# Nanobody substitutions against a CopY family regulator

The target is a CopY family transcriptional regulator from the Parcubacteria group.

Target sequence: MNRIAVQKKGKVLGDLEETIMNALWKLGTGTVRDVLAIVERTRDAAYTTVMTVMSRMTEKGYLCRKELGNGSFEYKPCHSREEFYAKTSRMLFSQLIRSAGPVAVAQFVDALEEIDPKQLAILKERLKRKK

Starting nanobody, numbered sequentially: QVQLQESGGGLVQAGGSLRLSCTYSGQIYENYGIGWFRQAPGKERETVATINLGDGSTQYADAVKGRFTISRDNAKDTVYLEMNSLKPEDTAVYYCASFFSFGGQWDILNWGQGTQVTVSS

Structure prediction before any mutation:
């Protein structure tokens, strides 16, 4: 299955997940304690809550982790910020196209023409080259 | 980045056995997997077998179940593919790859160079 869960406001990440990702994109690598110290600047969060969310994010492939020799884990983002949003955007568009078919494509083209006609021109040129 | 080196390919008669090795190095994370993939001439590359580096769980393509076994030796940083009861249709270039799961698909981190396996009738 290649679906990404969509949160409220069209986000892939929940609010705490986003805070954790931003913390780790800044840190490079970190433990749950390192992330908690950053998260606590902007919200109340228990250690066990942050730990549980980071473990779930590892299962989703958002974070990568390895055990340190002292029993704790070192986490990092599996992707850069740019790579993460490029991949998740592609998956969201793919889900929409599969569920709504030609209607979704038509609405995307119409919206793109209204918002960014230059990008529509670029897309048209790419499609000619593929054929 | 993860570096990968395959070995153990060669020519073998149908019904024979062969063991492939994939030595890996670099930054390894628990949600990484190592897998064997193969590509026969004119065909798409396909999954053969995978092993998760954190929990050791394995998966096999239907075409190789019961004949192939993937295993690992953490002391040597090596993943093996033991291939038994080989058939001519197993003839392919076999690639080791490192990957992790993202969005229900595998994100490939790196490929090995590939090793030829040829099964003669």

All structures and changes in binding described here are computed, not measured.

## Variant 1

Q: In the binder's CDR1, E30 forms a salt bridge and backbone hydrogen bond with target R65 and contacts F73, near like-charged E67. Y32 grazes target C64, and G33 has no steady contact. Should I worry that E30D, Y32E and G33Y might wreck binding?

A: Yes, binding is predicted to worsen greatly. D30 keeps only the backbone bond, and neither E32 nor Y33 engages the target. Despite new hydrogen bonds elsewhere, the lost salt bridge and packing may be costly. The starting design remains the running best.

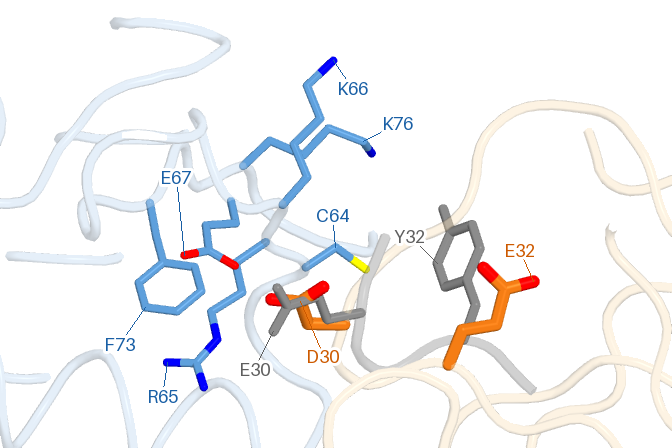
E30D and Y32E near target C64, R65 and F73, with old side chains gray, new ones orange and target residues blue. In every panel, a dashed line is a polar contact in that particular model; a bond that most other predictions lack is treated as absent in the text.

## Variant 2

Q: Binder E30 pairs with target R65. In CDR3, F99 has no steady contact and S101 brushes target K60 and G61. If E30D, F99L and S101H were the only differences from the running best, would binding remain the same?

A: No, it is expected to decrease. D30 keeps the salt bridge, and H101 hydrogen-bonds to the backbone of target E59. However, CDR1 loses backbone bonds to target R65 and L63, which may outweigh that gain.

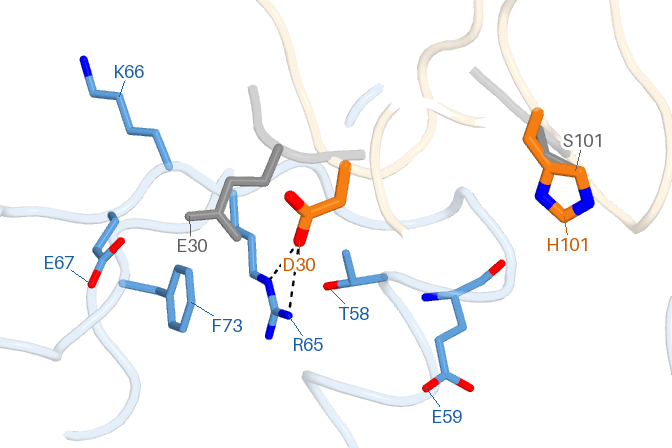
E30D and S101H with target E59, R65 and F73.

## Variant 3

Q: Binder N52 and L53 in CDR2, and W106 in CDR3, make no steady target contact. Would N52T, L53W and W106F be considered affinity-maturing?

A: No, they sharply erode predicted affinity, and no reliable complex emerges. The contacts do not explain this, though residues outside the interface may help shape the loops.

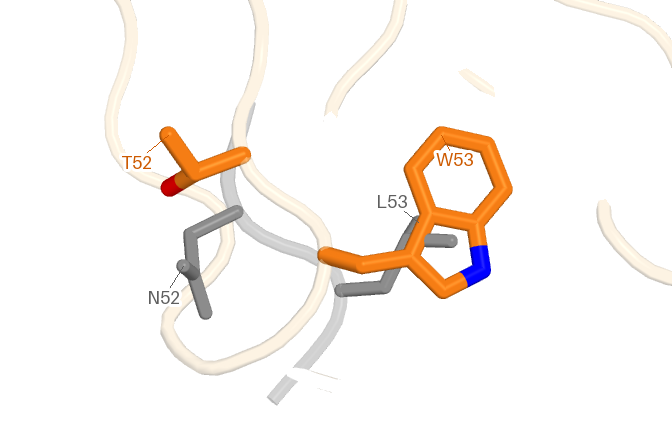
N52T and L53W, with no target residue close enough to draw.

## Variant 4

Q: Binder F100 rests against target G61, C78 and H79, E30 pairs with R65, and F99 has no steady partner. Does the E30D, F99L, F100V variant improve binding?

A: No, it is a predicted regression. D30 keeps both bonds to target R65, but the smaller V100 reaches only C78, and binder N31 stops packing against target T58. The responsible substitution is unclear.

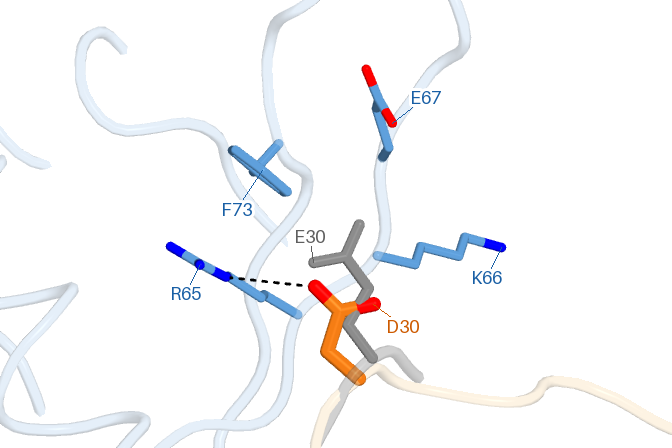
E30D beside target R65, K66, E67 and F73.

## Variant 5

Q: Binder E30 bonds to target R65, Y32 skims C64, and F99 stays off the interface. Could E30D, Y32E and F99L together wreck binding?

A: Yes, modelled binding is far worse, with no trustworthy placement of the nanobody. The contacts offer no clear cause.

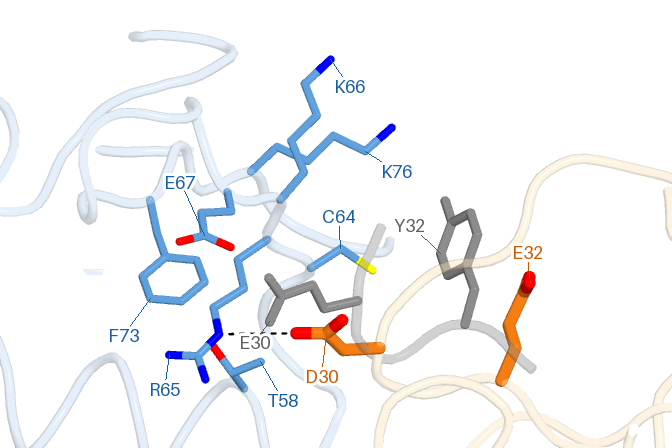
E30D and Y32E with target C64, R65 and K76.

## Variant 6

Q: Binder F102 nestles among target G61, Y62, H79, F84, K87, T88 and M91. S101 lies lightly against target K60 and G61, and E30 pairs with R65. With only E30L, S101F and F102Y changed, would binding stay the same?

A: No, it is predicted to fall steeply, and the binding position becomes uncertain. Tyrosine's hydroxyl may fit poorly in this partly hydrophobic pocket, though added bulk at 101 or the lost charge at 30 could also matter.

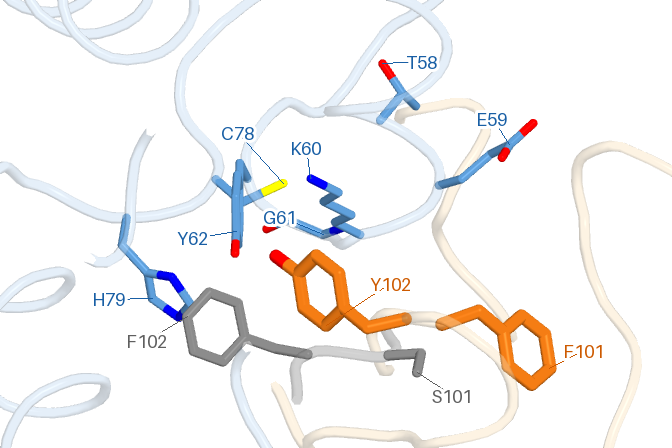
F102Y and S101F laid onto the earlier pose, near target K60, G61, Y62 and H79.

## Variant 7

Q: Binder G103 brushes target M1 through I4, K60 and M91. Y32 grazes target C64, and N52 has no steady contact. Would Y32L, N52R and G103D mature affinity?

A: No, computed affinity erodes badly, leaving no dependable pose. Glycine allows backbone turns that other residues resist, so losing it is one possible cause.

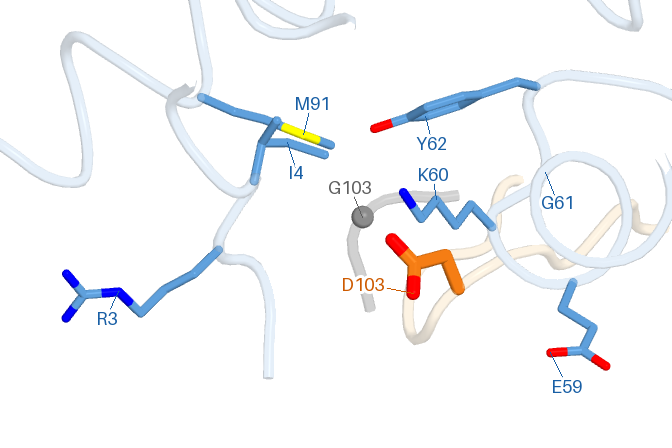
G103D laid onto the earlier pose, near target R3, K60, Y62 and M91.

## Variant 8

Q: Binder E30 contacts target R65 and F73 near E67, F100 covers G61, C78 and H79, and W106 has no steady partner. Does the E30D, F100V, W106N variant represent an improvement?

A: Yes, a predicted improvement, and all three substitutions enter the running best. D30 packs and backbone-bonds with target R65, giving up the salt bridge but avoiding E67's negative charge. V100 touches target C78, while N106 makes no steady contact. Variant 4 shares the first two substitutions, so keeping F99, gaining N106, or both apparently make the difference, perhaps through loop shape.

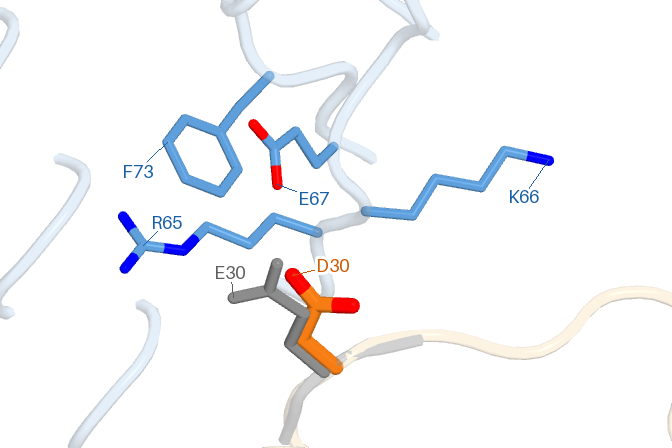
E30D with target R65, K66, E67 and F73.

## Variant 9

Q: Binder G103 now forms a backbone hydrogen bond with target R3. G104 grazes that arginine, and I28 grazes target K66. Should I worry about I28E, G103D and G104S?

A: Yes, binding is expected to be much worse. D103 loses the R3 bond and instead contacts target K60, Y62 and M91. S104 has no steady contact, and E28 still only grazes K66. Replacing both glycines may bend the loop unfavorably.

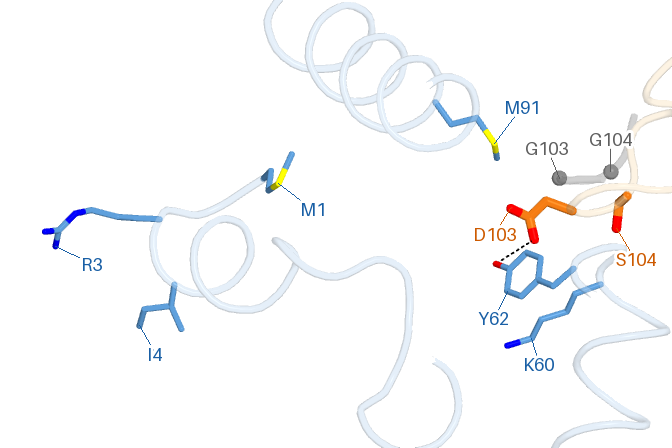
G103D and G104S among target R3, K60, Y62 and M91.

## Variant 10

Q: Binder Y29 lies across target C64, R65, K66 and K76. S101 brushes target K60 and G61, and F102 fills the pocket by Y62 and F84. If only Y29D, S101L and F102I changed, would binding hold steady?

A: No, the prediction is a large decrease, with no credible docking. Two well-packed aromatic rings disappear at once, and smaller side chains probably cannot cover the same surfaces.

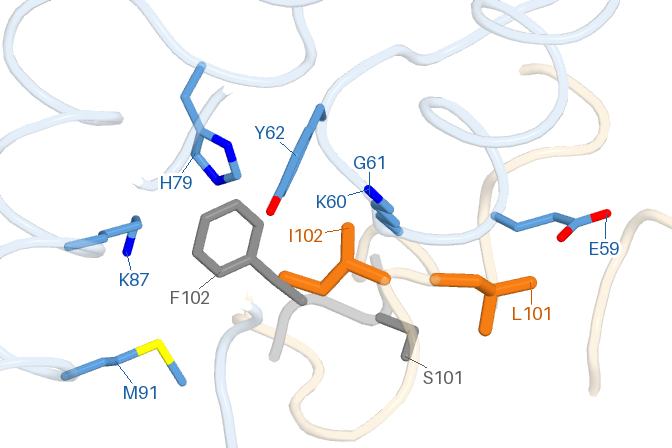
F102I and S101L laid onto the earlier pose, near target G61, Y62, H79 and M91.

## Variant 11

Q: Binder D30 holds target R65, V100 touches C78, and G103 bonds to the R3 backbone. Would D30E, V100F and G103P count as affinity-maturing?

A: No, predicted affinity drops heavily. E30 and F100 recover their original contacts, while P103 leans on target Y62 and M91 and loses the R3 bond. Proline is rigid and lacks a backbone NH, making it a plausible cause, though the reversions may contribute.

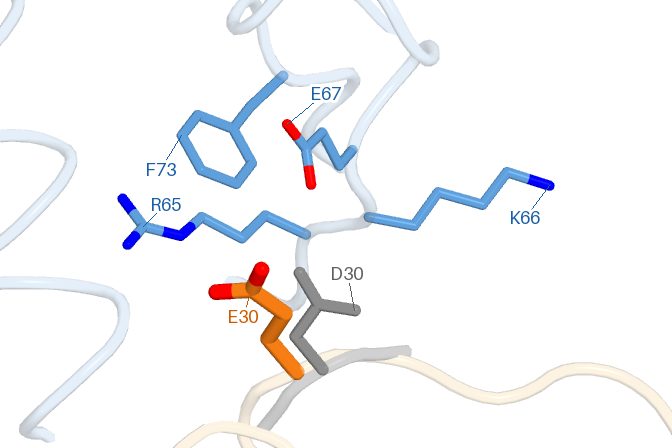
D30E near target R65, E67 and F73.

## Variant 12

Q: Binder D107 hydrogen-bonds to target H79 and forms a salt bridge with K87. Y32 packs against target C64, and S101 skims K60 and G61. Is the Y32R, S101T, D107S variant an improvement?

A: No, it is a major regression in modelled binding. S107 hydrogen-bonds to both partners but cannot form a salt bridge, R32 sits near positive target K76, and T101 changes little. Both charge changes probably suit this lysine-rich surface poorly.

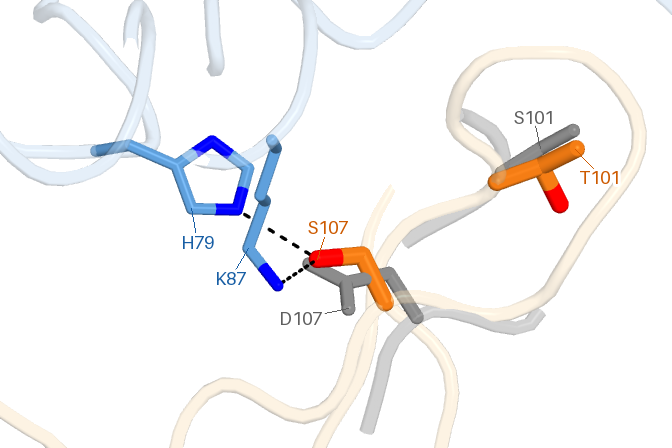
D107S and S101T with target H79 and K87.

## Variant 13

Q: Binder Y29 spans target C64 to K66 and K76, D30 holds R65, and S101 brushes K60 and G61. Might Y29H, D30E and S101W wreck binding?

A: Yes, binding is predicted to suffer severely, and the complex cannot be placed reliably. Histidine may cover less surface than tyrosine, and tryptophan may crowd position 101, but neither is tested alone.

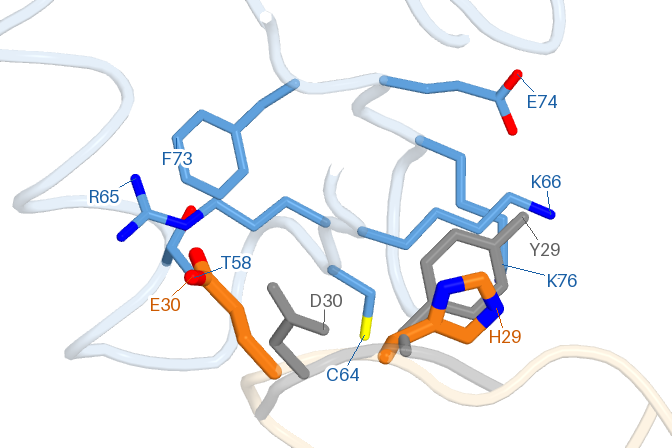
Y29H and D30E laid onto the earlier pose, near target C64, R65, K66 and K76.

## Variant 14

Q: Binder V100 touches target C78, G103 bonds with R3, and D107 engages H79 and K87. Would binding be unchanged by V100L, G103R and D107I?

A: No, it is expected to decrease greatly. L100 adds contact with target G61, and R103 trades R3 for K60, Y62 and M91. I107 scarcely reaches K87. Losing aspartate's polar bonds and glycine's flexibility likely outweighs the extra packing.

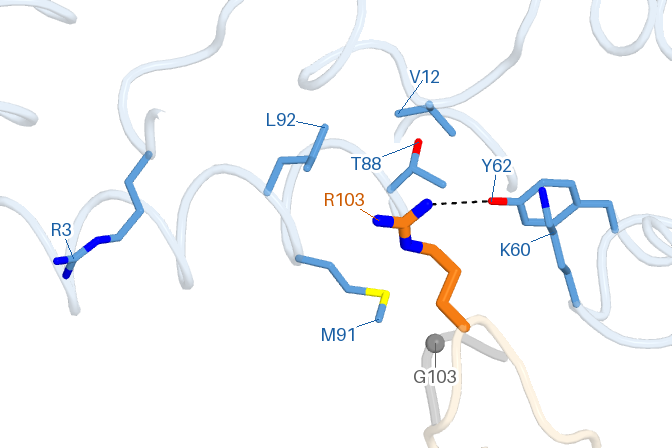
G103R among target R3, K60, Y62 and M91.

## Variant 15

Q: Binder Y32 rests on target C64, L53 has no steady contact, and S101 grazes target K60 and G61. Would Y32E, L53S and S101H be considered affinity-maturing?

A: Yes, predicted affinity matures, and all three join the running best. E32 still contacts target C64, H101 lightly touches E59 through G61, and S53 stays off the interface. Binder Q27, D30 and V100 gain contacts with target K66, E67 and C64, respectively, suggesting a closer fit. Y32E and S101H also appear in poorer variants, so any benefit seems to depend on context.

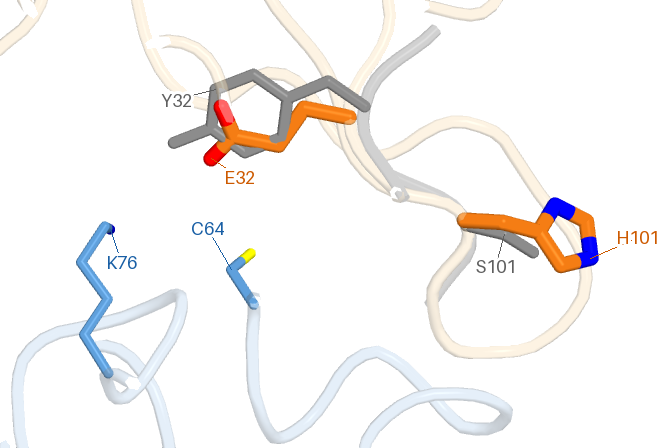
Y32E and S101H with target C64 and K76.

## Variant 16

Q: Binder N31 hydrogen-bonds to the backbones of target T58, L63 and R65. E32 touches target C64, and Q105 bonds to N2. Does the N31Y, E32F, Q105Y variant improve binding?

A: No, the computed result is a steep regression without a convincing pose. Bulky rings probably cannot reproduce the close hydrogen bonding of the two amides.

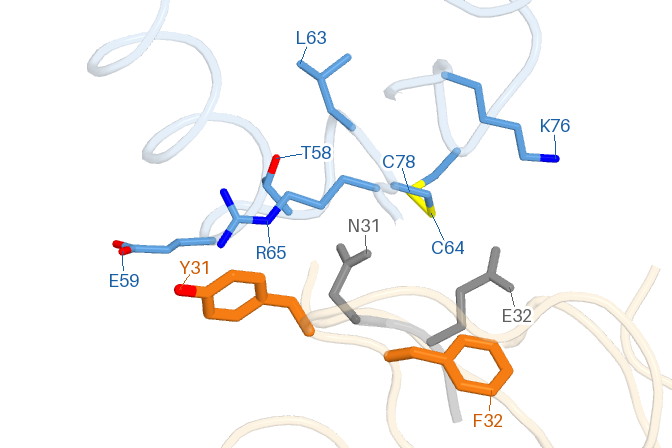
N31Y and E32F laid onto the earlier pose, near target T58, L63, C64 and R65.

## What the predictions favor

The overall best is variant 15, carrying E30D, Y32E, L53S, F100V, S101H and W106N. It has a confidently modelled interface and far better predicted binding than the start.

Final sequence: QVQLQESGGGLVQAGGSLRLSCTYSGQIYDNEGIGWFRQAPGKERETVATINSGDGSTQYADAVKGRFTISRDNAKDTVYLEMNSLKPEDTAVYYCASFVHFGGQNDILNWGQGTQVTVSS

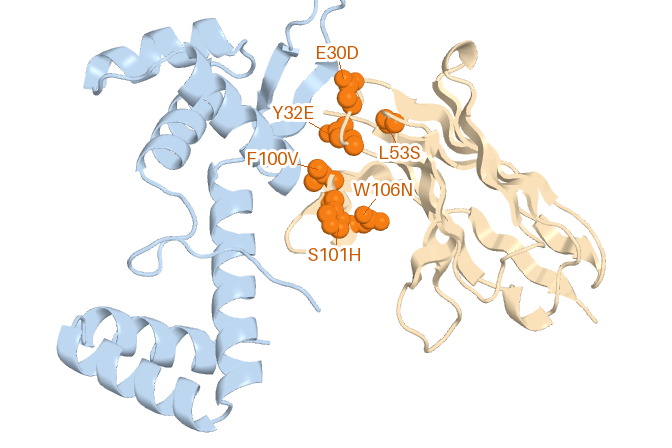
The final complex, with the target pale blue, the binder pale orange and side chains that differ from the start as orange spheres.

Because substitutions come in groups, preferences at single positions are inferences. In CDR1, the predictions favor aromatic Y29 across target C64 to K66 and K76, short D30 against R65, and the small amide N31 bonding to target backbone. Binder Q27 adds a hydrogen bond to target K66.

In CDR3, they favor F102 in the pocket lined by target Y62, F84 and M91, flexible G103 beside R3, polar Q105 at N2, and acidic D107 against H79 and K87. Compact V100 suffices at target C64 and C78.

They argue against replacing binder Y29, N31, F102, G103 or D107, putting large hydrophobic residues at 101, or placing positive charge at 32 near target K76.